Engineer: A glutamate sits among the leucines, isoleucine and alanines of one helix in our target, a RelE/ParE family toxin from a type II toxin-antitoxin system of Alphaproteobacteria. The binder is a nanobody, numbered sequentially along its chain.

Target: MNFAFTPDAQVDLLDIGETIARDNPERAATYIEELLDRTAQIAGQPNLYRQRPEWGGAVRSARFGSYLILFETSDEGVTILRYLHGRRDIGTIMSEEPE

Starting nanobody: QVQLQESGGGLVQPGGSLRLSCAASGSIFIILYSGWYRQTPGNQRELVATIFIWGSIDYADSLKGRFTISRENAENTVYLQMNSLKPEDTAIYYCKYRVFLSSGRGETYWGQGTQVTVSS

In silico complex, binder last:
């Protein structure tokens, strides 16, 4: 199985780690490790996760704590699109041009 | 499938400086953190410094101010600048990488170790 991050997903991941590290540096490391482990789990069985056609034709989502992991599937594998806090307006965010 | 190449150790007089480097190569997807540990005979490895993917750095308290960790992301290389070296800094220094491989598996890699000797 193969998976990749979009640039936006990489920035999201860094922002999550930095945010947690402000209050709890040790937890930031373990949290990011858990998040990446979940990402690898998703990439191994991506079709087990909820489709989100309202956010894109191949988009699926998985919950990890307060965050949603947004990804898409293709013949080339799984692409992690974003790591977004569930409080955010995900529909608006996903309608923007990806970077 | 990750290989670590350490360099920069050696013999130096008290008060001197050394710069260690450790380059990682292989099928790496993401480097979560990297850093340096050291070990003296009869003792456990101890943390020297760690730099995390989001940029924060954790130093052993006793070494803060004398040692500086940095990294070059384009070449997957981490550095340790060691200044004002003392005889008690004599140890084998090991780089450590915590990575996620292109296969998605999380793995820890340790360097072979490089000797740093501080003596007059």
């Amino acid at each position: 199985m193969n998976f990749a991050f979009t640039p936006d997903a990489q920035v999201d991941l860094l922002d999550i780690g930095e945010t947690i590290a402000r209050d709890n540096p040790e937890r930031a490391a373990t949290y990011i490790e858990e998040l990446l482990d979940r990402t690898a789990q998703i990439a191994g069985q991506p079709n087990l996760y909820r489709q989100r056609p309202e956010w894109g034709g191949a988009v699926r989502s998985a919950r990890f704590g307060s965050y949603l992991i947004l990804f898409e599937t293709s013949d080339e594998g799984v692409t992690i699109l974003r790591y977004l806090h569930g409080r955010r307006d995900i529909g608006t965010i996903m309608s923007e041009e990806p970077e | 499938q990750v290989q670590l190449q350490e360099s920069g150790g050696g013999l130096v007089q008290p008060g001197g400086s050394l710069r260690l480097s450790c380059a990682a190569s292989g099928s790496i997807f993401i480097i979560l953190y990297s850093g340096w540990y050291r070990q003296t005979p009869g003792n456990q490895r101890e943390l020297v410094a760690t730099i995390f993917i989001w940029g924060s750095i954790d130093y052993a308290d006793s070494l803060k101010g004398r040692f500086t960790i940095s990294r070059e992301n384009a070449e997957n290389t981490v550095y340790l600048q060691m200044n004002s070296l003392k005889p008690e800094d004599t140890a084998i220094y090991y780089c450590k990488y915590r990575v996620f491989l292109s296969s998605g598996r999380g793995e820890t890699y340790w360097g072979q170790g490089t000797q740093v000797t501080v003596s007059s």

Analyst: That glutamate is the target's E33, and it forms a salt bridge with the binder's R98. In CDR1, binder F29 and I30 lie against the target's N-terminal strand, and L32 against a helix. CDR2 meets the helices through F52, I53 and W54, while CDR3's F100 rests beside target E33. All structures and binding effects here are computed, not measured.

Engineer: Should I53L with S103D, that is, I53->L and S103->D, go into the affinity-maturation round?

Analyst: Yes, the pair is predicted to boost binding, and both carry forward. Binder L53 touches target L14 just as isoleucine does, and position 103 has no stable partner before or after. The contacts don't explain the gain.

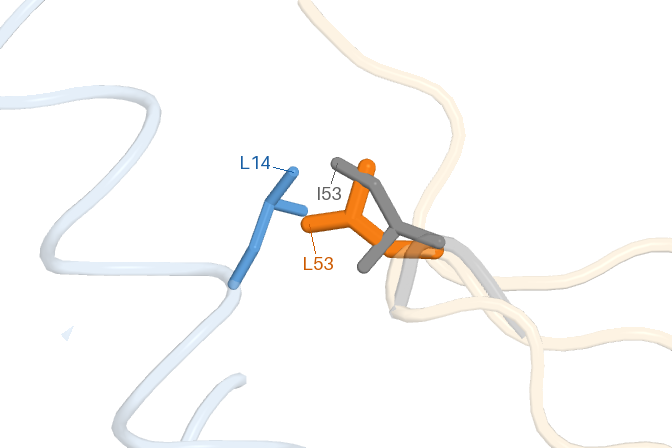
I53->L beside target L14, with the old side chain gray, the new one orange and target residues blue. Only one of the repeated predictions is pictured each time, with dashes for its possible hydrogen bonds; the discussion ignores those that don't recur across predictions.

Engineer: Would W54->Y make a stronger or a weaker candidate than that design?

Analyst: Much weaker, by prediction. Binder W54 spans two target helices, touching L14, G17, E18, A21, A28, A29 and I32. Tyrosine picks up P25 but loses L14 and I32. The small glycine and alanines probably leave a hollow that tryptophan's broad double ring fills better.

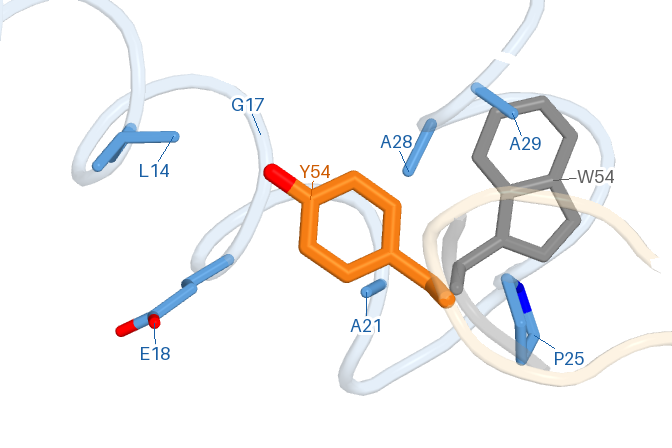
W54->Y near target L14, G17, A21 and P25, with the old binder laid onto the new pose.

Engineer: Imagine a version differing from the best design so far only by L32->T and G104->D. How would its affinity compare?

Analyst: Its predicted affinity is far lower, and no reliable pose emerges. Binder L32 lies against target I32 and E33, while G104 grazes target F3 and A40. Both substitutions bring polar groups toward largely hydrophobic surface, so either could be responsible.

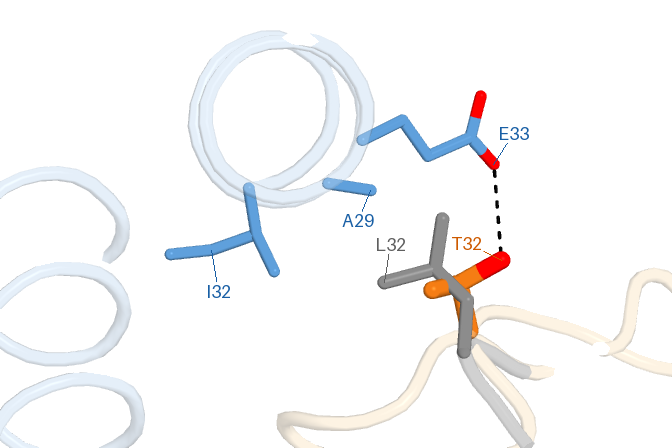
L32->T with target A29, I32 and E33.

Engineer: Quick sanity check on R98->L with G104->N: gain, loss, or wash?

Analyst: A large predicted loss, with the binder's placement uncertain. Leucine cannot make R98's salt bridge to target E33, a plausible cause, though asparagine also adds bulk where glycine has no side chain.

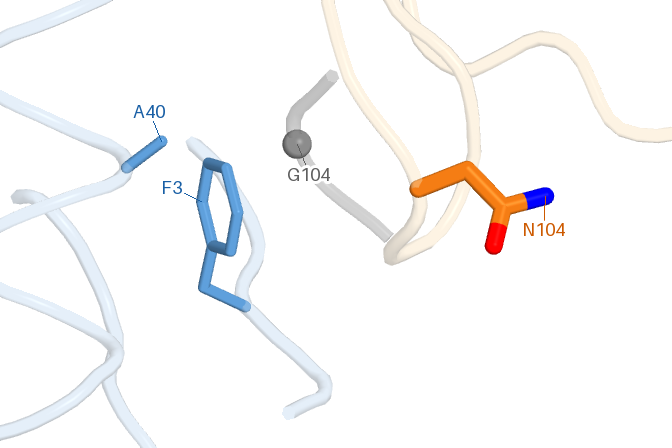
G104->N near target F3 and A40, with the variant laid onto the earlier design's pose.

Engineer: Should L32->I and F52->W go into the next round?

Analyst: They're optional, since computed binding is about the same, and they aren't adopted here. Binder position 32 trades target I32 for A29 while keeping E33. Either aromatic at 52 touches target A29, and binder W54 loses target I32. The larger ring finds no new partner.

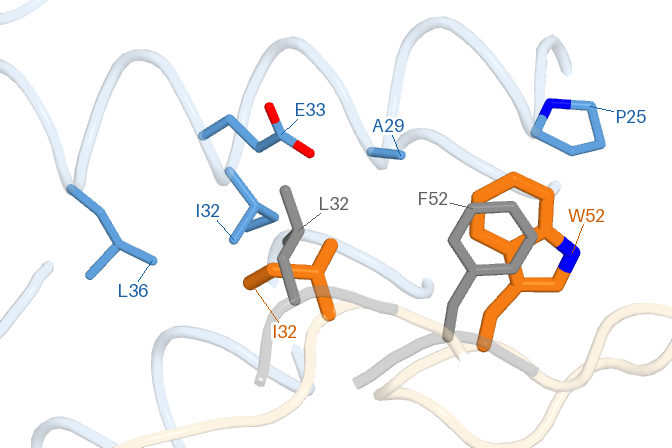
L32->I and F52->W with target A29, I32 and E33.

Engineer: Is R98->Q a stronger or a weaker candidate?

Analyst: Far weaker in the prediction, which cannot settle on a pose. Glutamine can hydrogen-bond, but it is shorter than arginine and uncharged. Since this substitution comes alone, it suggests that the salt bridge to target E33 anchors the interface.

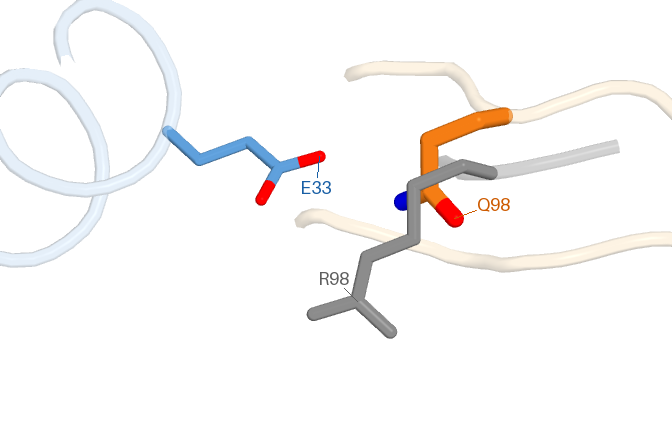
R98->Q beside target E33.

Engineer: Suppose the only differences are R98->K and G104->F. How does affinity compare?

Analyst: It's expected to be lower. Lysine keeps the salt bridge to target E33, and F104 reaches target F3, F5, L36, T39 and A40, well beyond glycine's light touch. Lysine may substitute imperfectly for arginine's forked head, or the loop may need glycine's flexibility. The added contacts don't make it a better design.

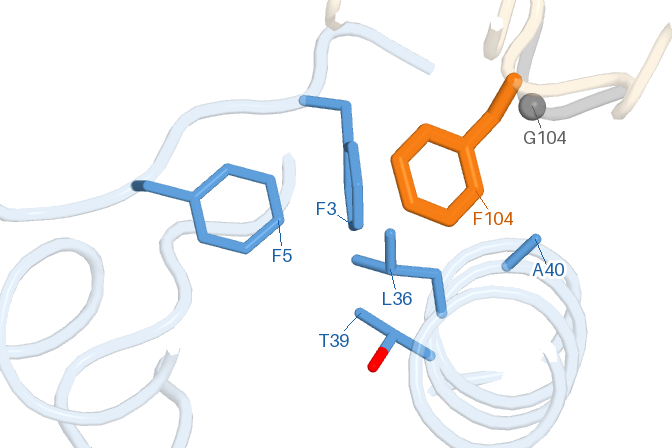
G104->F among target F3, F5, L36, T39 and A40.

Engineer: L53->Y with S56->N: gain, loss, or wash?

Analyst: A heavy predicted loss, without a trustworthy pose. Binder L53 rests on target L14, and S56 only brushes target A21. Tyrosine may be too bulky there, but asparagine's share is unknown.

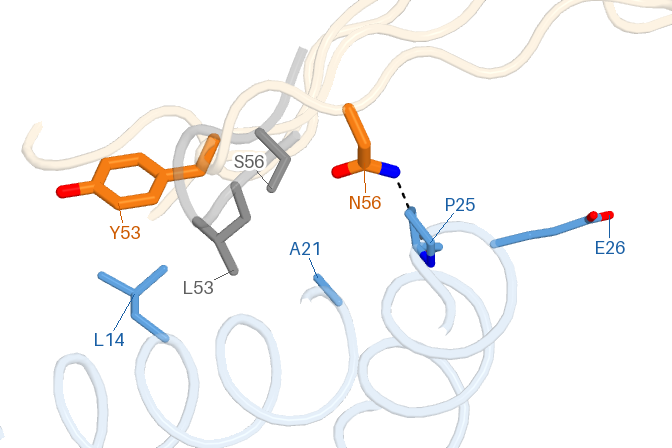
S56->N and L53->Y near target L14, A21, P25 and E26.

Engineer: Does F100->L belong in the maturation round?

Analyst: No, it's predicted to undermine binding badly, and the docking becomes uncertain. Binder F100 lies along the target helix at E33, L36 and D37. Leucine is still hydrophobic, so the ring's size and flat face are probably what matter.

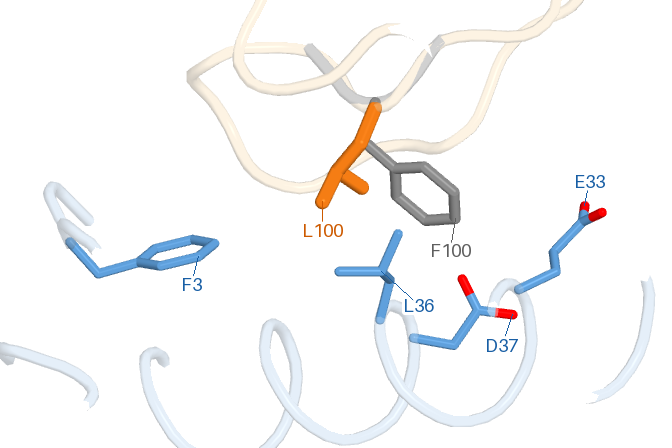
F100->L near target F3, E33, L36 and D37, with the variant laid onto the earlier design's pose.

Engineer: Would L32->I with L53->M be stronger or weaker?

Analyst: Stronger, the prediction says, and both join the best design so far. Binder I32 again trades target I32 for A29, and M53 stays on target L14. Nearby, binder I30 gains target F5 and L36, and binder Y33 gains target A29. CDR1 may be seating more snugly, though neither substitution is tested alone.

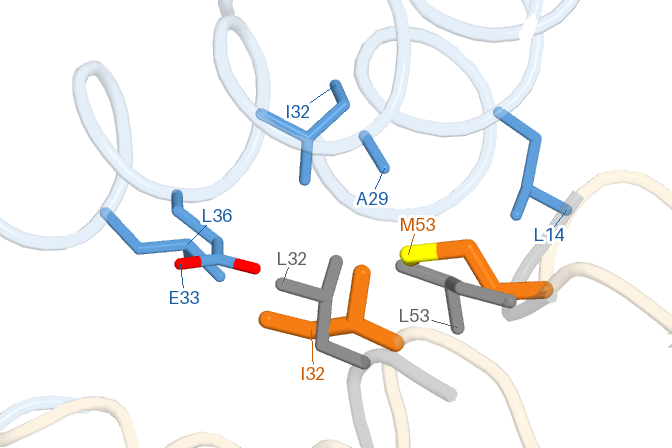
L32->I and L53->M with target L14, A29, I32, E33 and L36.

Engineer: Imagine that design with just M53->I and D103->S. Where does affinity land?

Analyst: Predicted affinity is comparable, so M53 and D103 stay. Isoleucine still touches target L14, although binder W54 loses it, and position 103 gives up only a faint contact with target M1. Both positions seem to allow some latitude.

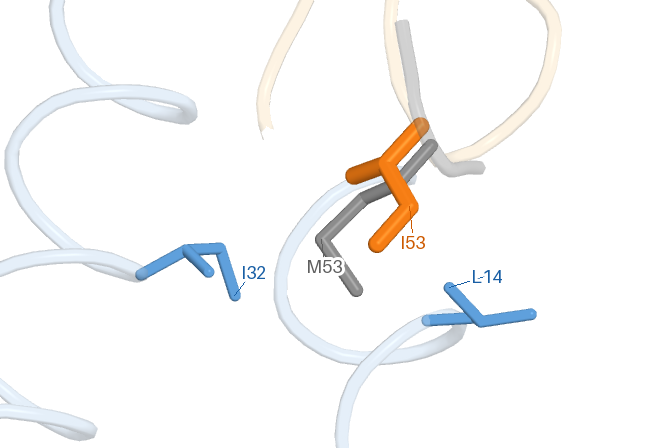
M53->I with target L14 and I32.

Engineer: Quick check on M53->W: gain, loss, or wash?

Analyst: A large computed loss. Tryptophan keeps target L14 and adds L13 and I32, so the contacts alone don't explain it. A rigid, bulky ring may fit poorly here, which would agree with the tyrosine design.

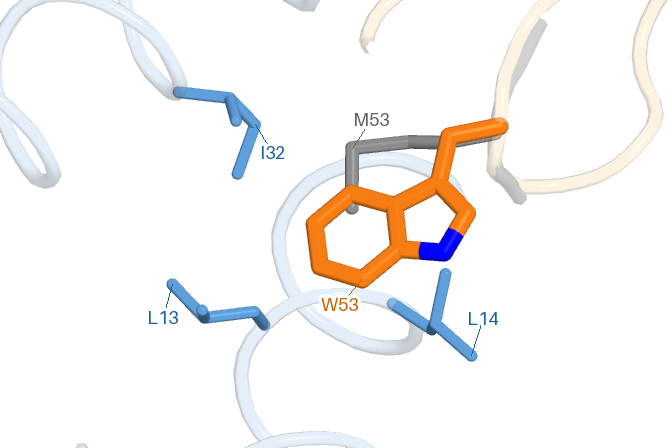
M53->W among target L13, L14 and I32.

Engineer: Should R98->Y and S102->L go forward?

Analyst: No, predicted binding falls sharply and no dependable pose remains. Binder R98 both lies against target E33 and pairs with its charge, which tyrosine cannot do. S102 only skims target M1. Losing the charge is the likelier cause, given the glutamine result.

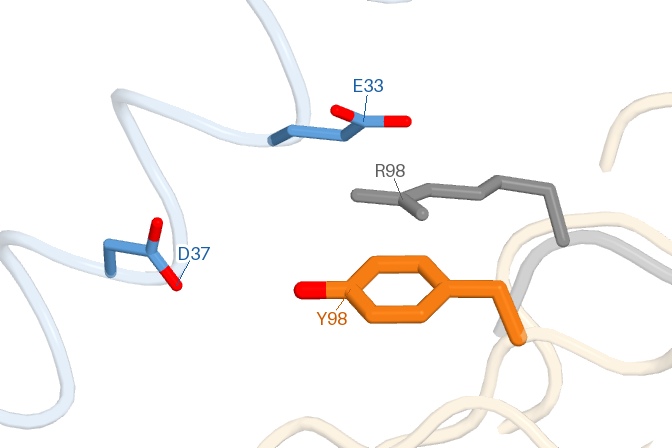
R98->Y near target E33 and D37.

Engineer: Is W54->R with F100->Y a stronger or a weaker candidate?

Analyst: Much weaker, as modelled. Binder R54 forms a salt bridge with target E18 and keeps L14, but gives up G17, A21, A28 and A29. Y100 keeps target L36 and hydrogen-bonds to D37 and the backbone of E33. The pose shifts, and CDR1 loses contacts with target F3, F5 and L36 while gaining L13 and L14. The new polar bonds apparently don't repay the lost packing.

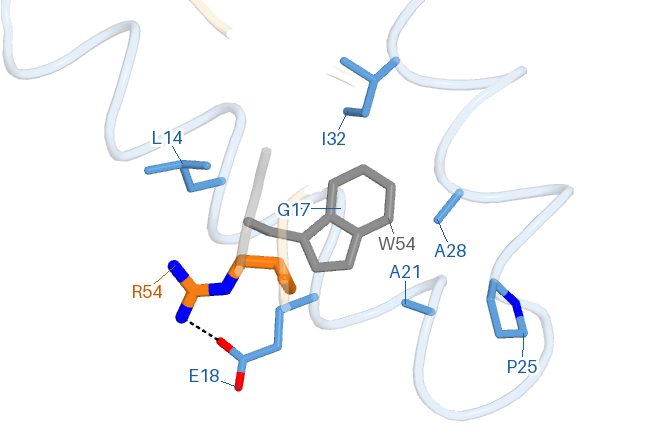
W54->R with target L14, G17, E18, A21 and A28.

Engineer: Picture the best design so far with only F29->A. How does its affinity compare?

Analyst: It's predicted to be higher, and the substitution is kept. Binder A29 retains target F5 and lets go of F3. Binder F100 now reaches both of those rings while leaving target D37. Binder I30 trades target L36 for L13, and binder Y33 loses target A29. Removing the CDR1 ring plausibly makes room for CDR3 to settle against the strand.

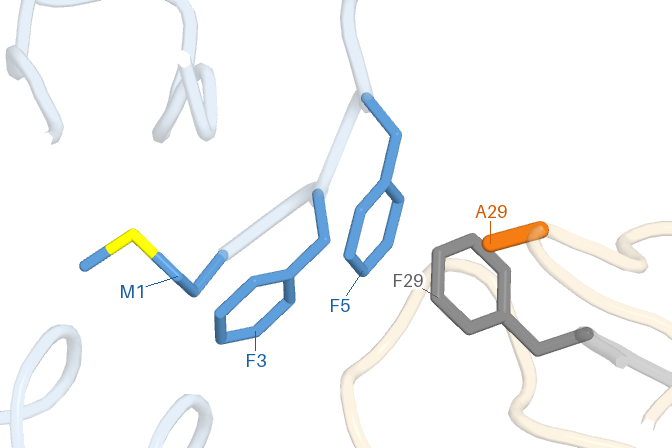
F29->A beside target M1, F3 and F5.

Engineer: S102->R with D103->S: gain, loss, or wash?

Analyst: A predicted wash, so neither is kept. Binder S102 now makes a backbone-to-backbone hydrogen bond with target F3, and arginine preserves it, since that bond doesn't use the side chain. Either residue at 103 just grazes target M1 and F3.

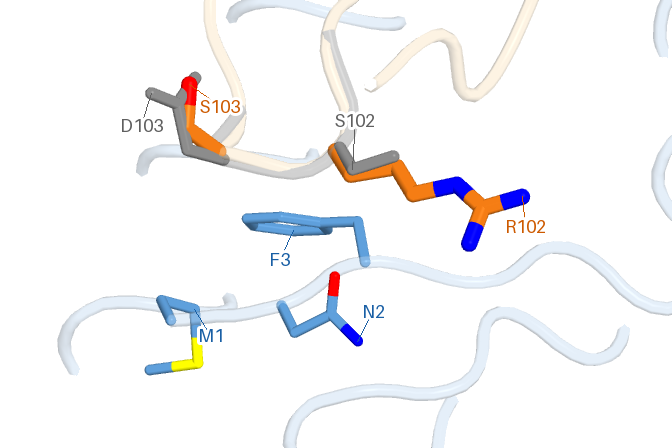
S102->R and D103->S with target M1, N2 and F3.

Engineer: Should D58->E with S102->R go into the maturation round?

Analyst: They're optional, with predicted binding roughly unchanged, and aren't carried forward. Neither acid at binder position 58 has a lasting target contact, and R102 again keeps the backbone bond to target F3.

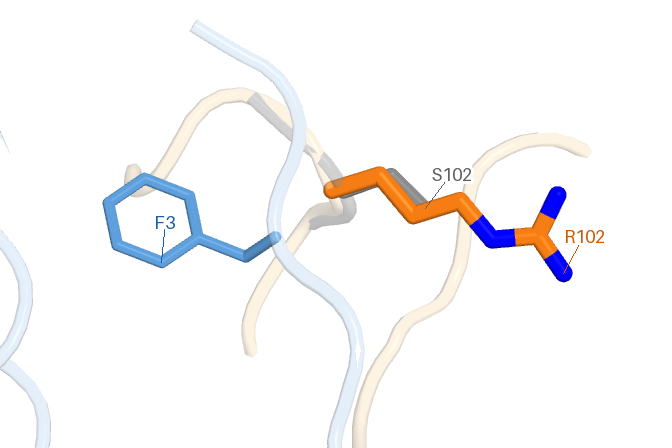
S102->R beside target F3.

Engineer: Which design comes out best overall?

Analyst: The one that differs from the start by F29->A, L32->I, I53->M and S103->D. It is predicted to bind far better than the starting nanobody, with a confidently modelled interface.

Final nanobody: QVQLQESGGGLVQPGGSLRLSCAASGSIAIIIYSGWYRQTPGNQRELVATIFMWGSIDYADSLKGRFTISRENAENTVYLQMNSLKPEDTAIYYCKYRVFLSDGRGETYWGQGTQVTVSS

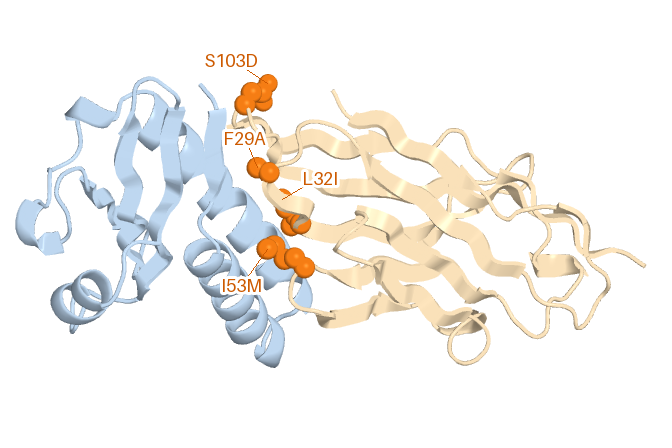
The whole final complex, with the target pale blue, the binder pale orange and side chains that differ from the start as orange spheres.

Engineer: So what does this target want from a binder?

Analyst: The predictions favor three anchors: arginine at 98 pairing with target E33, tryptophan at 54 bridging the two helices, and phenylalanine at 100 against target F3, F5, L36 and A40. Around them, they favor a small residue at 29 and aliphatic side chains at 32 and 53, with I30 and F52 completing the packing. Position 102 bonds to the target strand through its backbone, so its side chain seems freer, as do those at 58 and 103.

They disfavor removing the charge at 98, shrinking the rings at 54 or 100, and putting a bulky aromatic at 53. Glycine at 104 and a nonpolar residue at 32 are the cautious choices, though the evidence for both comes only from paired substitutions. Extra contacts alone are a poor guide to predicted binding here.